Q: Which surface of N(4)-acetylcytidine amidohydrolase does this nanobody cover?

Target: MSAPSKITFFEFLTPLIKAGKKTITIRDASEAHYVPSSTVSVYTLETNEKVCNIRILSVEPLAFSDINQHHAEQESMDLERLKTLIREIYPNIDSLFEIRYELIN

Starting binder: QGQLVESGGGLVQPGGSLRLSCADAGDISGNNILAWYRQAPGKERELVARIVVLDYTKYADFVKGRFTISRDNAKSTLYLQMNSLKPEDTAMYYCARRGLRLLEYPYWGQGTRVTVSA

A model of the two together, with the target as the first chain:
């Protein structure tokens, strides 16, 4: 199984990625197999349009209860709204992953 | 894995209103991109409105504030409220859902016909 080369984000988040303001994404185990140092192409989830490229820096376990204000700042939303988003995407999943990345040209 | 069933279409005069519903035997909550599309005879299917997590929405330019997409997760139902209808809105209207993965194909309903004429 090869390293993943693509990642999707909702359109409303992609301006934050392109501005370099969003450098963390929270995923469940099904998307925890990104490889540090690899280059990954970012696409919109809704329209499958290419947005940019990123380099994966780390993939680390993150308990839902450990989601904090720094994560919320990455999404430009308050912590309660972020936790609502995560529960909507990953209902009943408490063992998540923090994926850090950097924008590349 | 449910079947999408649209309802609420019909014949309406210009300026009238219709509310389309899309019922899914499965769960339409949070993990899906939900949308309404339409297709007039001889034309390509086009997006009307889309709703995603946290109820973020997008509307096609031709909607111009006349339509509202919404959902009721408790009822597993997607809605399209259509106001100020014009003859140009005449088409088959389809609901669609797609999962959150890049390679998932849309799951389409059978459609409901909307006809706007005097």
């Amino acid at each position: 199984m090869s390293a993943p080369s693509k990642i999707t984000f909702f359109e409303f988040l992609t301006p934050l990625i392109k501005a370099g303001k969003k450098t963390i994404t929270i995923r469940d185990a099904s998307e925890a197999h990104y490889v540090p140092s690899s280059t990954v192409s970012v696409y919109t989830l809704e329209t499958n349009e290419k947005v940019c490229n990123i380099r994966i820096l780390s993939v680390e376990p993150l308990a839902f209860s450990d989601i904090n204000q720094h994560h919320a700042e990455q999404e430009s939303m308050d912590l309660e709204r972020l936790k609502t988003l995560i529960r909507e995407i990953y209902p009943n999943i408490d063992s998540l992953f923090e994926i850090r990345y950097e924008l590349i040209n | 894995q449910g079947q999408l069933v649209e309802s609420g279409g019909g014949l309406v005069q210009p300026g009238g209103s219709l509310r389309l519903s899309c019922a899914d035997a499965g769960d339409i909550s949070g993990n899906n991109i939900l949308a309404w599309y339409r297709q007039a005879p001889g034309k390509e299917r086009e997006l009307v409105a889309r709703i995603v997590v946290l109820d973020y929405t997008k509307y096609a330019d031709f909607v111009k504030g006349r339509f509202t997409i919404s959902r009721d997760n408790a009822k597993s139902t997607l809605y399209l409220q259509m106001n100020s209808l014009k003859p140009e809105d005449t088409a088959m209207y389809y609901c669609a859902r797609r999962g959150l993965r890049l390679l998932e194909y849309p799951y389409w309903g059978q459609g409901t016909r909307v006809t706007v004429s005097a």

A: It covers a hydrophobic patch formed by target Phe10, Phe12, Leu45, Leu85 and Ile89, along with the acidic Glu11, Glu46 and Glu88. Numbering is sequential along each chain, with no antibody scheme. All structures and outcomes here are computed predictions, untested by experiment.

Q: Judge the R101I variant, in CDR3: does predicted binding drop?

A: Yes, it drops sharply. Binder Arg101 has no steady target contact, yet the isoleucine variant cannot be placed reliably on the target. The contacts do not explain this.

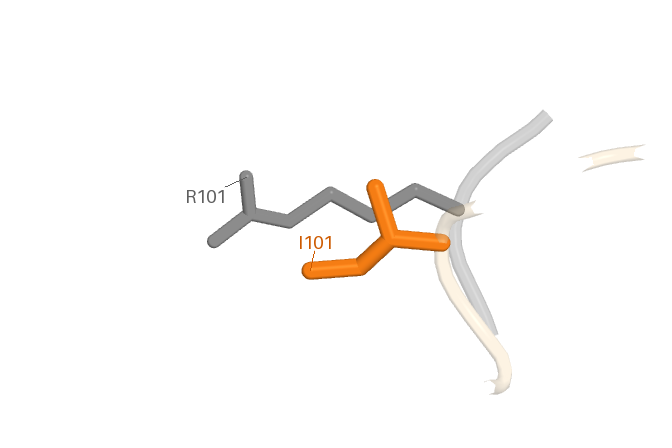
R101I, with the old side chain gray and the new orange; target residues, blue in close-ups, are too distant to appear here. The close-ups each come from a single predicted structure, whose polar contacts are dashed; only those that persist from model to model count as bonds in the text.

Q: Should R50K/L100F keep, gain or lose binding?

A: It is predicted to lose heavily. Binder Arg50 forms a salt bridge with target Glu11, while binder Leu100 rests against target Phe10 and Leu45. The variant has no convincing binding mode; lysine's shorter reach or phenylalanine's bulk could be responsible.

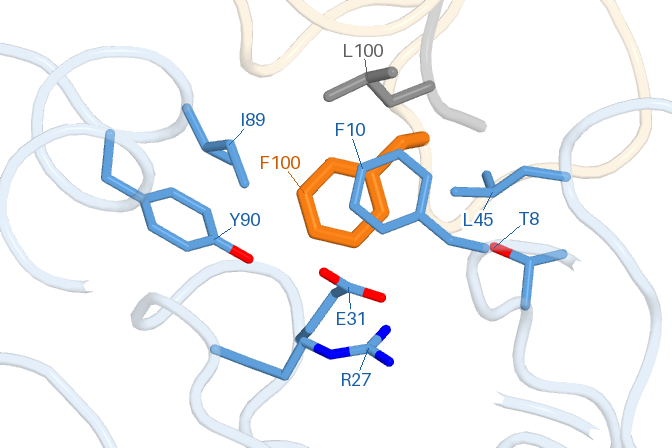
L100F among target residues including Phe10, Leu45 and Ile89.

Q: Will L100W/R101Y let the binder engage more strongly?

A: No, far less strongly in the model, with no dependable placement. Tryptophan may be too large for leucine's spot beside target Phe10 and Leu45, but this step also removes binder Arg101.

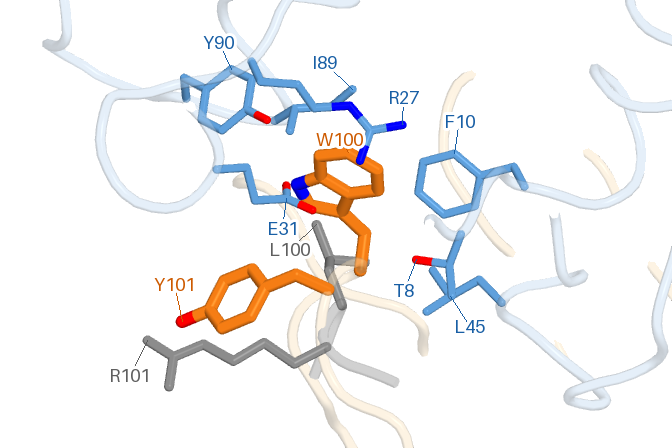
L100W/R101Y with target Phe10, Arg27, Leu45 and Ile89.

Q: Is R98F/R101I expected to increase affinity?

A: No, a large decrease is expected, and the complex becomes uncertain. Phenylalanine cannot reproduce binder Arg98's hydrogen bond to the backbone of target Leu45. However, R101I is damaging alone, so the cost of R98F is unclear.

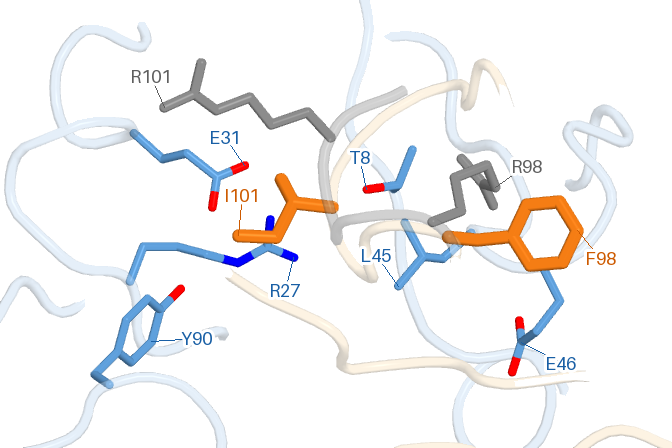
R98F/R101I laid onto the earlier design's pose, near target Leu45 and Glu46.

Q: If N31W/L102Q were adopted, would it be worth keeping?

A: Not especially; predicted binding barely changes. In CDR1, Asn31 touches target Ile89 and hydrogen-bonds to its backbone, whereas tryptophan finds no lasting partner. Binder Gln102 loses leucine's marginal contacts, and binder Arg101 now meets target Glu31, perhaps compensating.

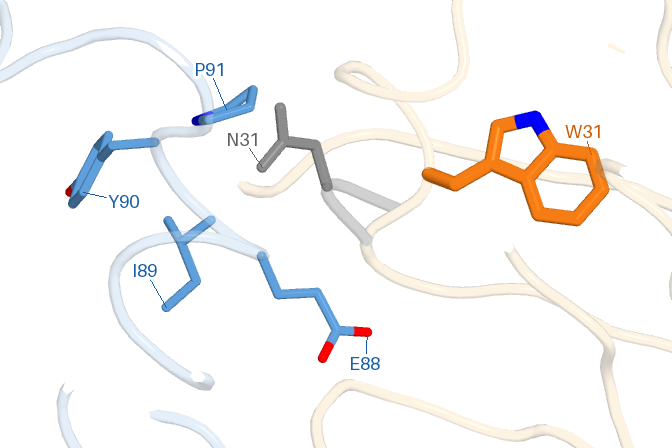
N31W beside target Glu88, Ile89, Tyr90 and Pro91.

Q: Judge N31R/R101K: does binding drop?

A: No, it is predicted to climb, making this the incumbent. Binder Arg31 gives up asparagine's hydrogen bond but lies against both Ile89 and Pro91 of the target. Binder Lys101 stays positive and has no steady contact. Arginine's longer reach may help, though the mutations are not separated.

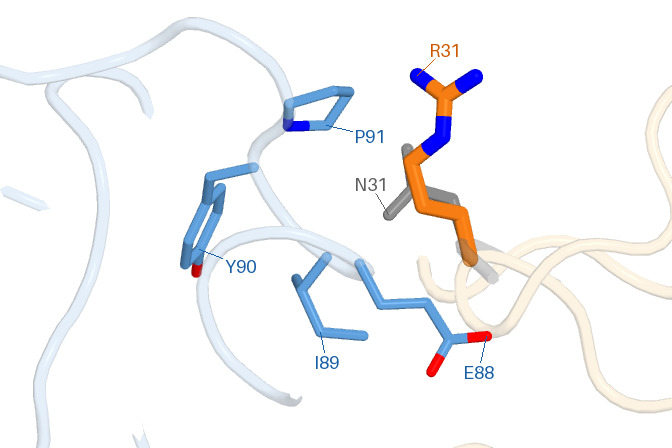
N31R with target Glu88, Ile89, Tyr90 and Pro91.

Q: Is L103R/E104S expected to keep, gain or lose binding?

A: It is expected to keep it, so the incumbent stays. Binder Arg103 picks up contact with target Asn48, while position 104 remains unengaged. Binder Lys58 loses a salt bridge to target Glu11, possibly offsetting that gain.

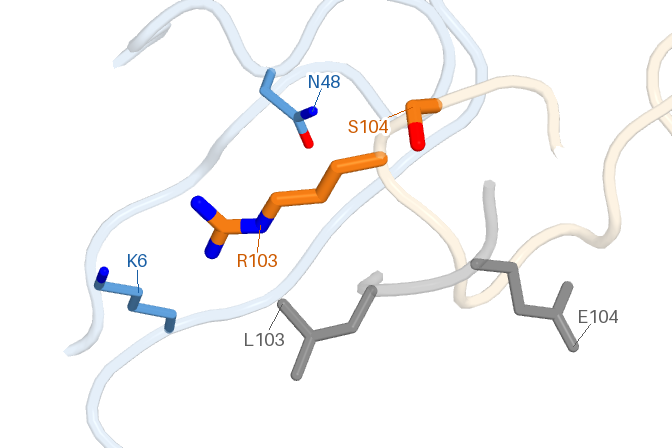
L103R/E104S near target Lys6 and Asn48, with the old binder laid onto the new pose.

Q: Will G30N make the binder engage more strongly?

A: No, less strongly, by prediction. Binder Gly30 only grazes target Phe10, Glu88 and Ile89, while asparagine settles against Glu88. Glycine's small size or backbone freedom may matter more than that contact.

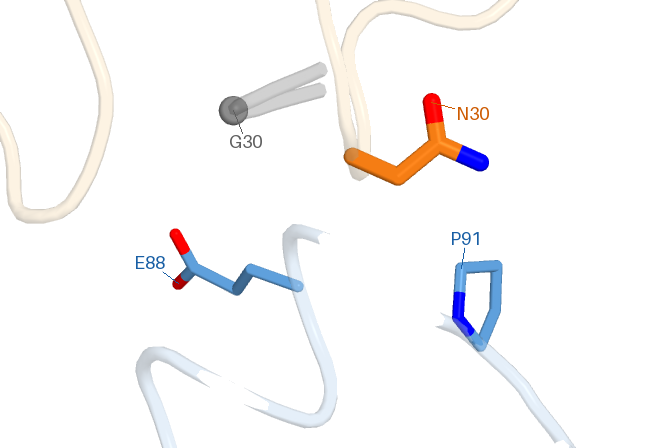
G30N beside target Glu88 and Pro91.

Q: Is V52W/R98N expected to raise affinity?

A: No, a steep fall is expected, with no reliable docked arrangement. Binder Val52, in CDR2, sits against target Phe10 and Glu46, where tryptophan may not fit. Binder Asn98 may also be too short to reach the target backbone.

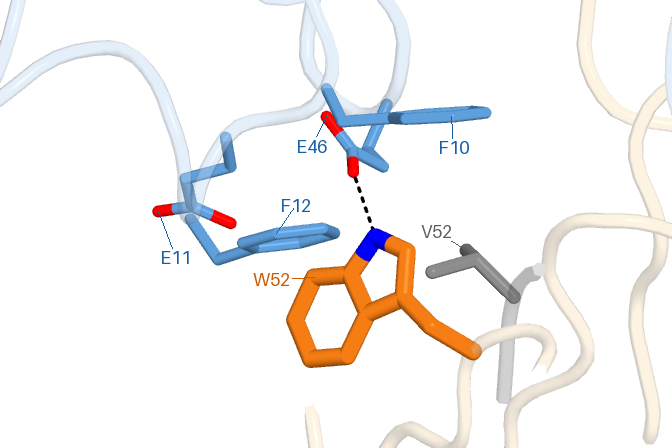
V52W among target Phe10, Glu11, Phe12 and Glu46.

Q: Would K101R/Y105F be worth keeping?

A: No, modelled binding declines. The restored binder Arg101 merely brushes target Leu45, and neither ring at binder position 105 makes steady contact. The contacts offer no clear reason.

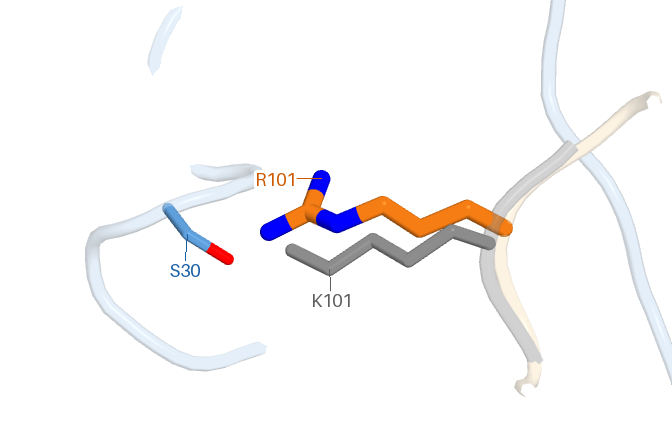
K101R near target Ser30.

Q: Judge G99P/E104S: does binding drop?

A: No, computed binding climbs, and both mutations join the incumbent. Neither CDR3 position holds the target before or after. Binder Arg31 gains a hydrogen bond to target Glu88's backbone, while binder Lys58 and Arg71 lose salt bridges to target Glu11 and Glu88, respectively. Proline may usefully stiffen the loop, but its effect is not isolated.

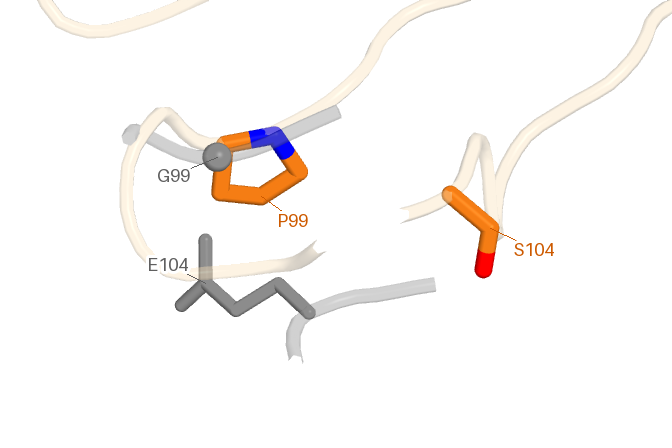
G99P/E104S, with no target residue near enough to draw.

Q: Should I33R/R98F keep, gain or lose binding?

A: A large loss is predicted, with no trustworthy placement. Binder Ile33 leans on target Leu45 and Glu46, and binder Arg98 hydrogen-bonds to both their backbones. Arginine may crowd the first site, and phenylalanine's side chain cannot donate those bonds.

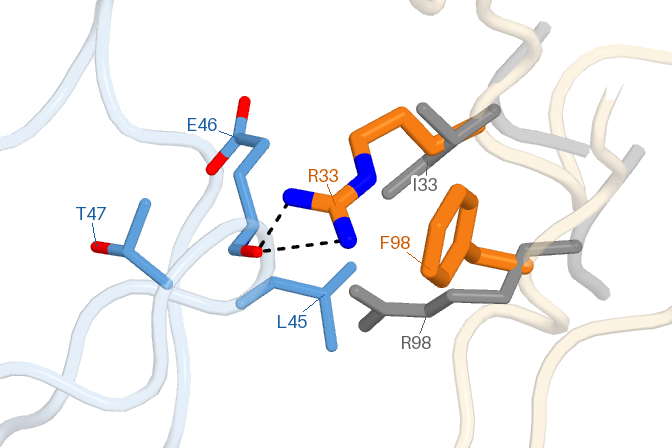
I33R/R98F beside target Leu45, Glu46 and Thr47.

Q: Will R31Y/V53S strengthen engagement?

A: No, predicted engagement is much weaker, and the binder's position becomes uncertain. Binder Val53 nestles among target Phe10, Phe12, Leu85, Glu88 and Ile89, a mostly nonpolar site that probably suits serine poorly. Replacing binder Arg31 may contribute too.

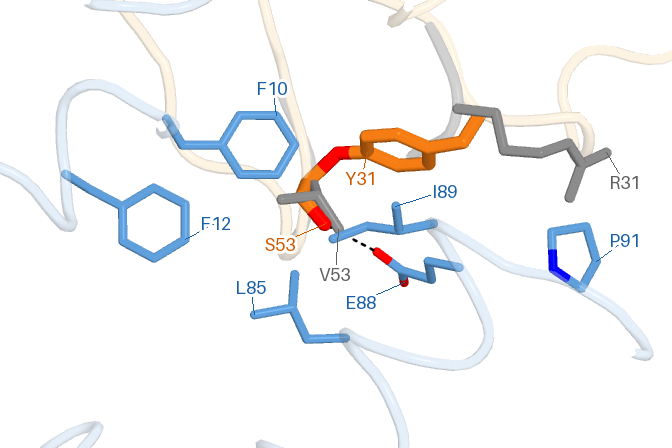
R31Y/V53S with target Phe10, Phe12, Leu85, Ile89 and Pro91.

Q: Is R31I/Y56F expected to increase affinity?

A: No, a large decrease is expected. Binder Ile31 retains target Ile89 but loses Pro91 and the bond to Glu88's backbone. Binder Gly30 also loses its backbone hydrogen bond to target Glu88. Binder Phe56 still meets target Phe12 but lacks tyrosine's hydroxyl, so either mutation could matter.

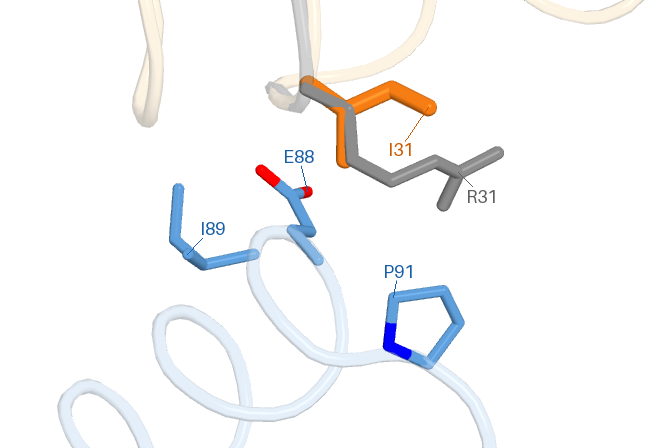
R31I beside target Glu88, Ile89 and Pro91.

Q: Would R31M alone be worth adopting?

A: No, predicted binding declines. Methionine keeps contact with target Pro91 but loses Ile89 and the Glu88 hydrogen bond, and binder Val53 also loses target Ile89. Length alone seems insufficient; arginine's charged tip may suit this acidic edge.

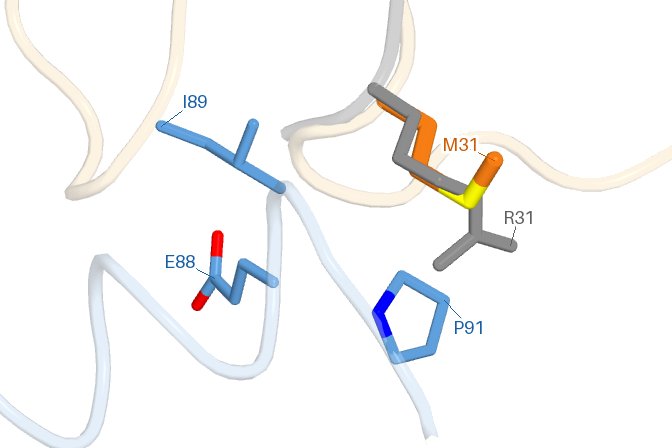
R31M beside target Glu88, Ile89 and Pro91.

Q: Judge L102A: does binding drop?

A: No, it climbs in the model, giving a new incumbent. Neither side chain contacts the target steadily, so the benefit is probably indirect. Binder Lys101 gains a hydrogen bond to target Ser30. Target Glu88 exchanges hydrogen bonds with binder Gly30 and Arg31 for one with binder Leu54's backbone and a salt bridge with binder Arg71. Leu54 also loses contact with target Met77.

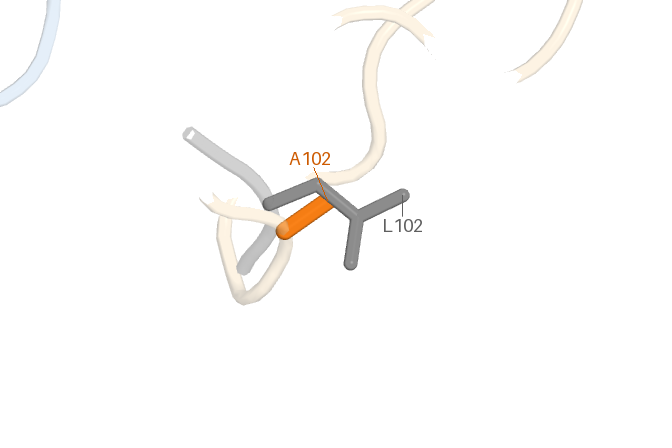
L102A, with no target residue close enough to show.

Q: Which design is best overall?

A: The one carrying N31R/G99P/R101K/L102A/E104S. It is predicted to bind far better than the start, with a confidently modelled interface.

Final binder: QGQLVESGGGLVQPGGSLRLSCADAGDISGRNILAWYRQAPGKERELVARIVVLDYTKYADFVKGRFTISRDNAKSTLYLQMNSLKPEDTAMYYCARRPLKALSYPYWGQGTRVTVSA

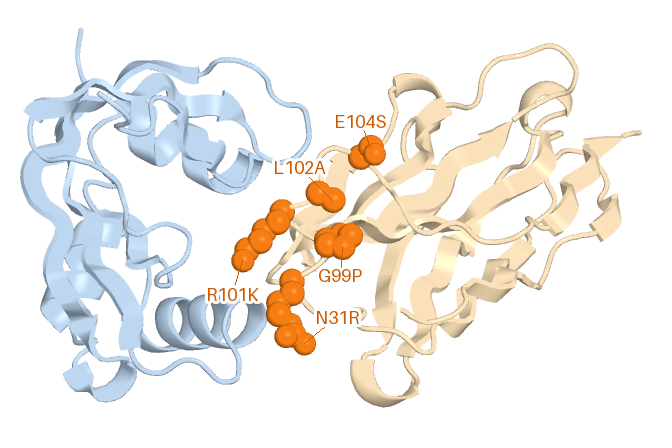
The whole final complex, with the target pale blue, the binder pale orange and side chains that differ from the start as orange spheres.

Q: What does this target want from a binder?

A: The predictions favor an aliphatic core of binder Val52, Val53, Leu54 and Leu100 over the target's hydrophobic patch. Binder Ile33 sits against target Glu46, and binder Tyr56 covers target Phe12 while hydrogen-bonding to target Arg81.

Around this core they favor binder arginines: Arg50 and Arg71 pair with target Glu11 and Glu88, Arg98 bonds to the backbone of target Leu45 and Glu46, and Arg31 lies along target Ile89 and Pro91. They also favor glycine at binder position 30, alanine at 102 and, less certainly, proline at 99 and a positive residue at 101.

They discourage large aromatics at binder positions 52, 98 and 100, serine at 53, and swapping Arg31 for a hydrophobic residue. Most of these warnings come from paired mutations, so individual blame remains tentative.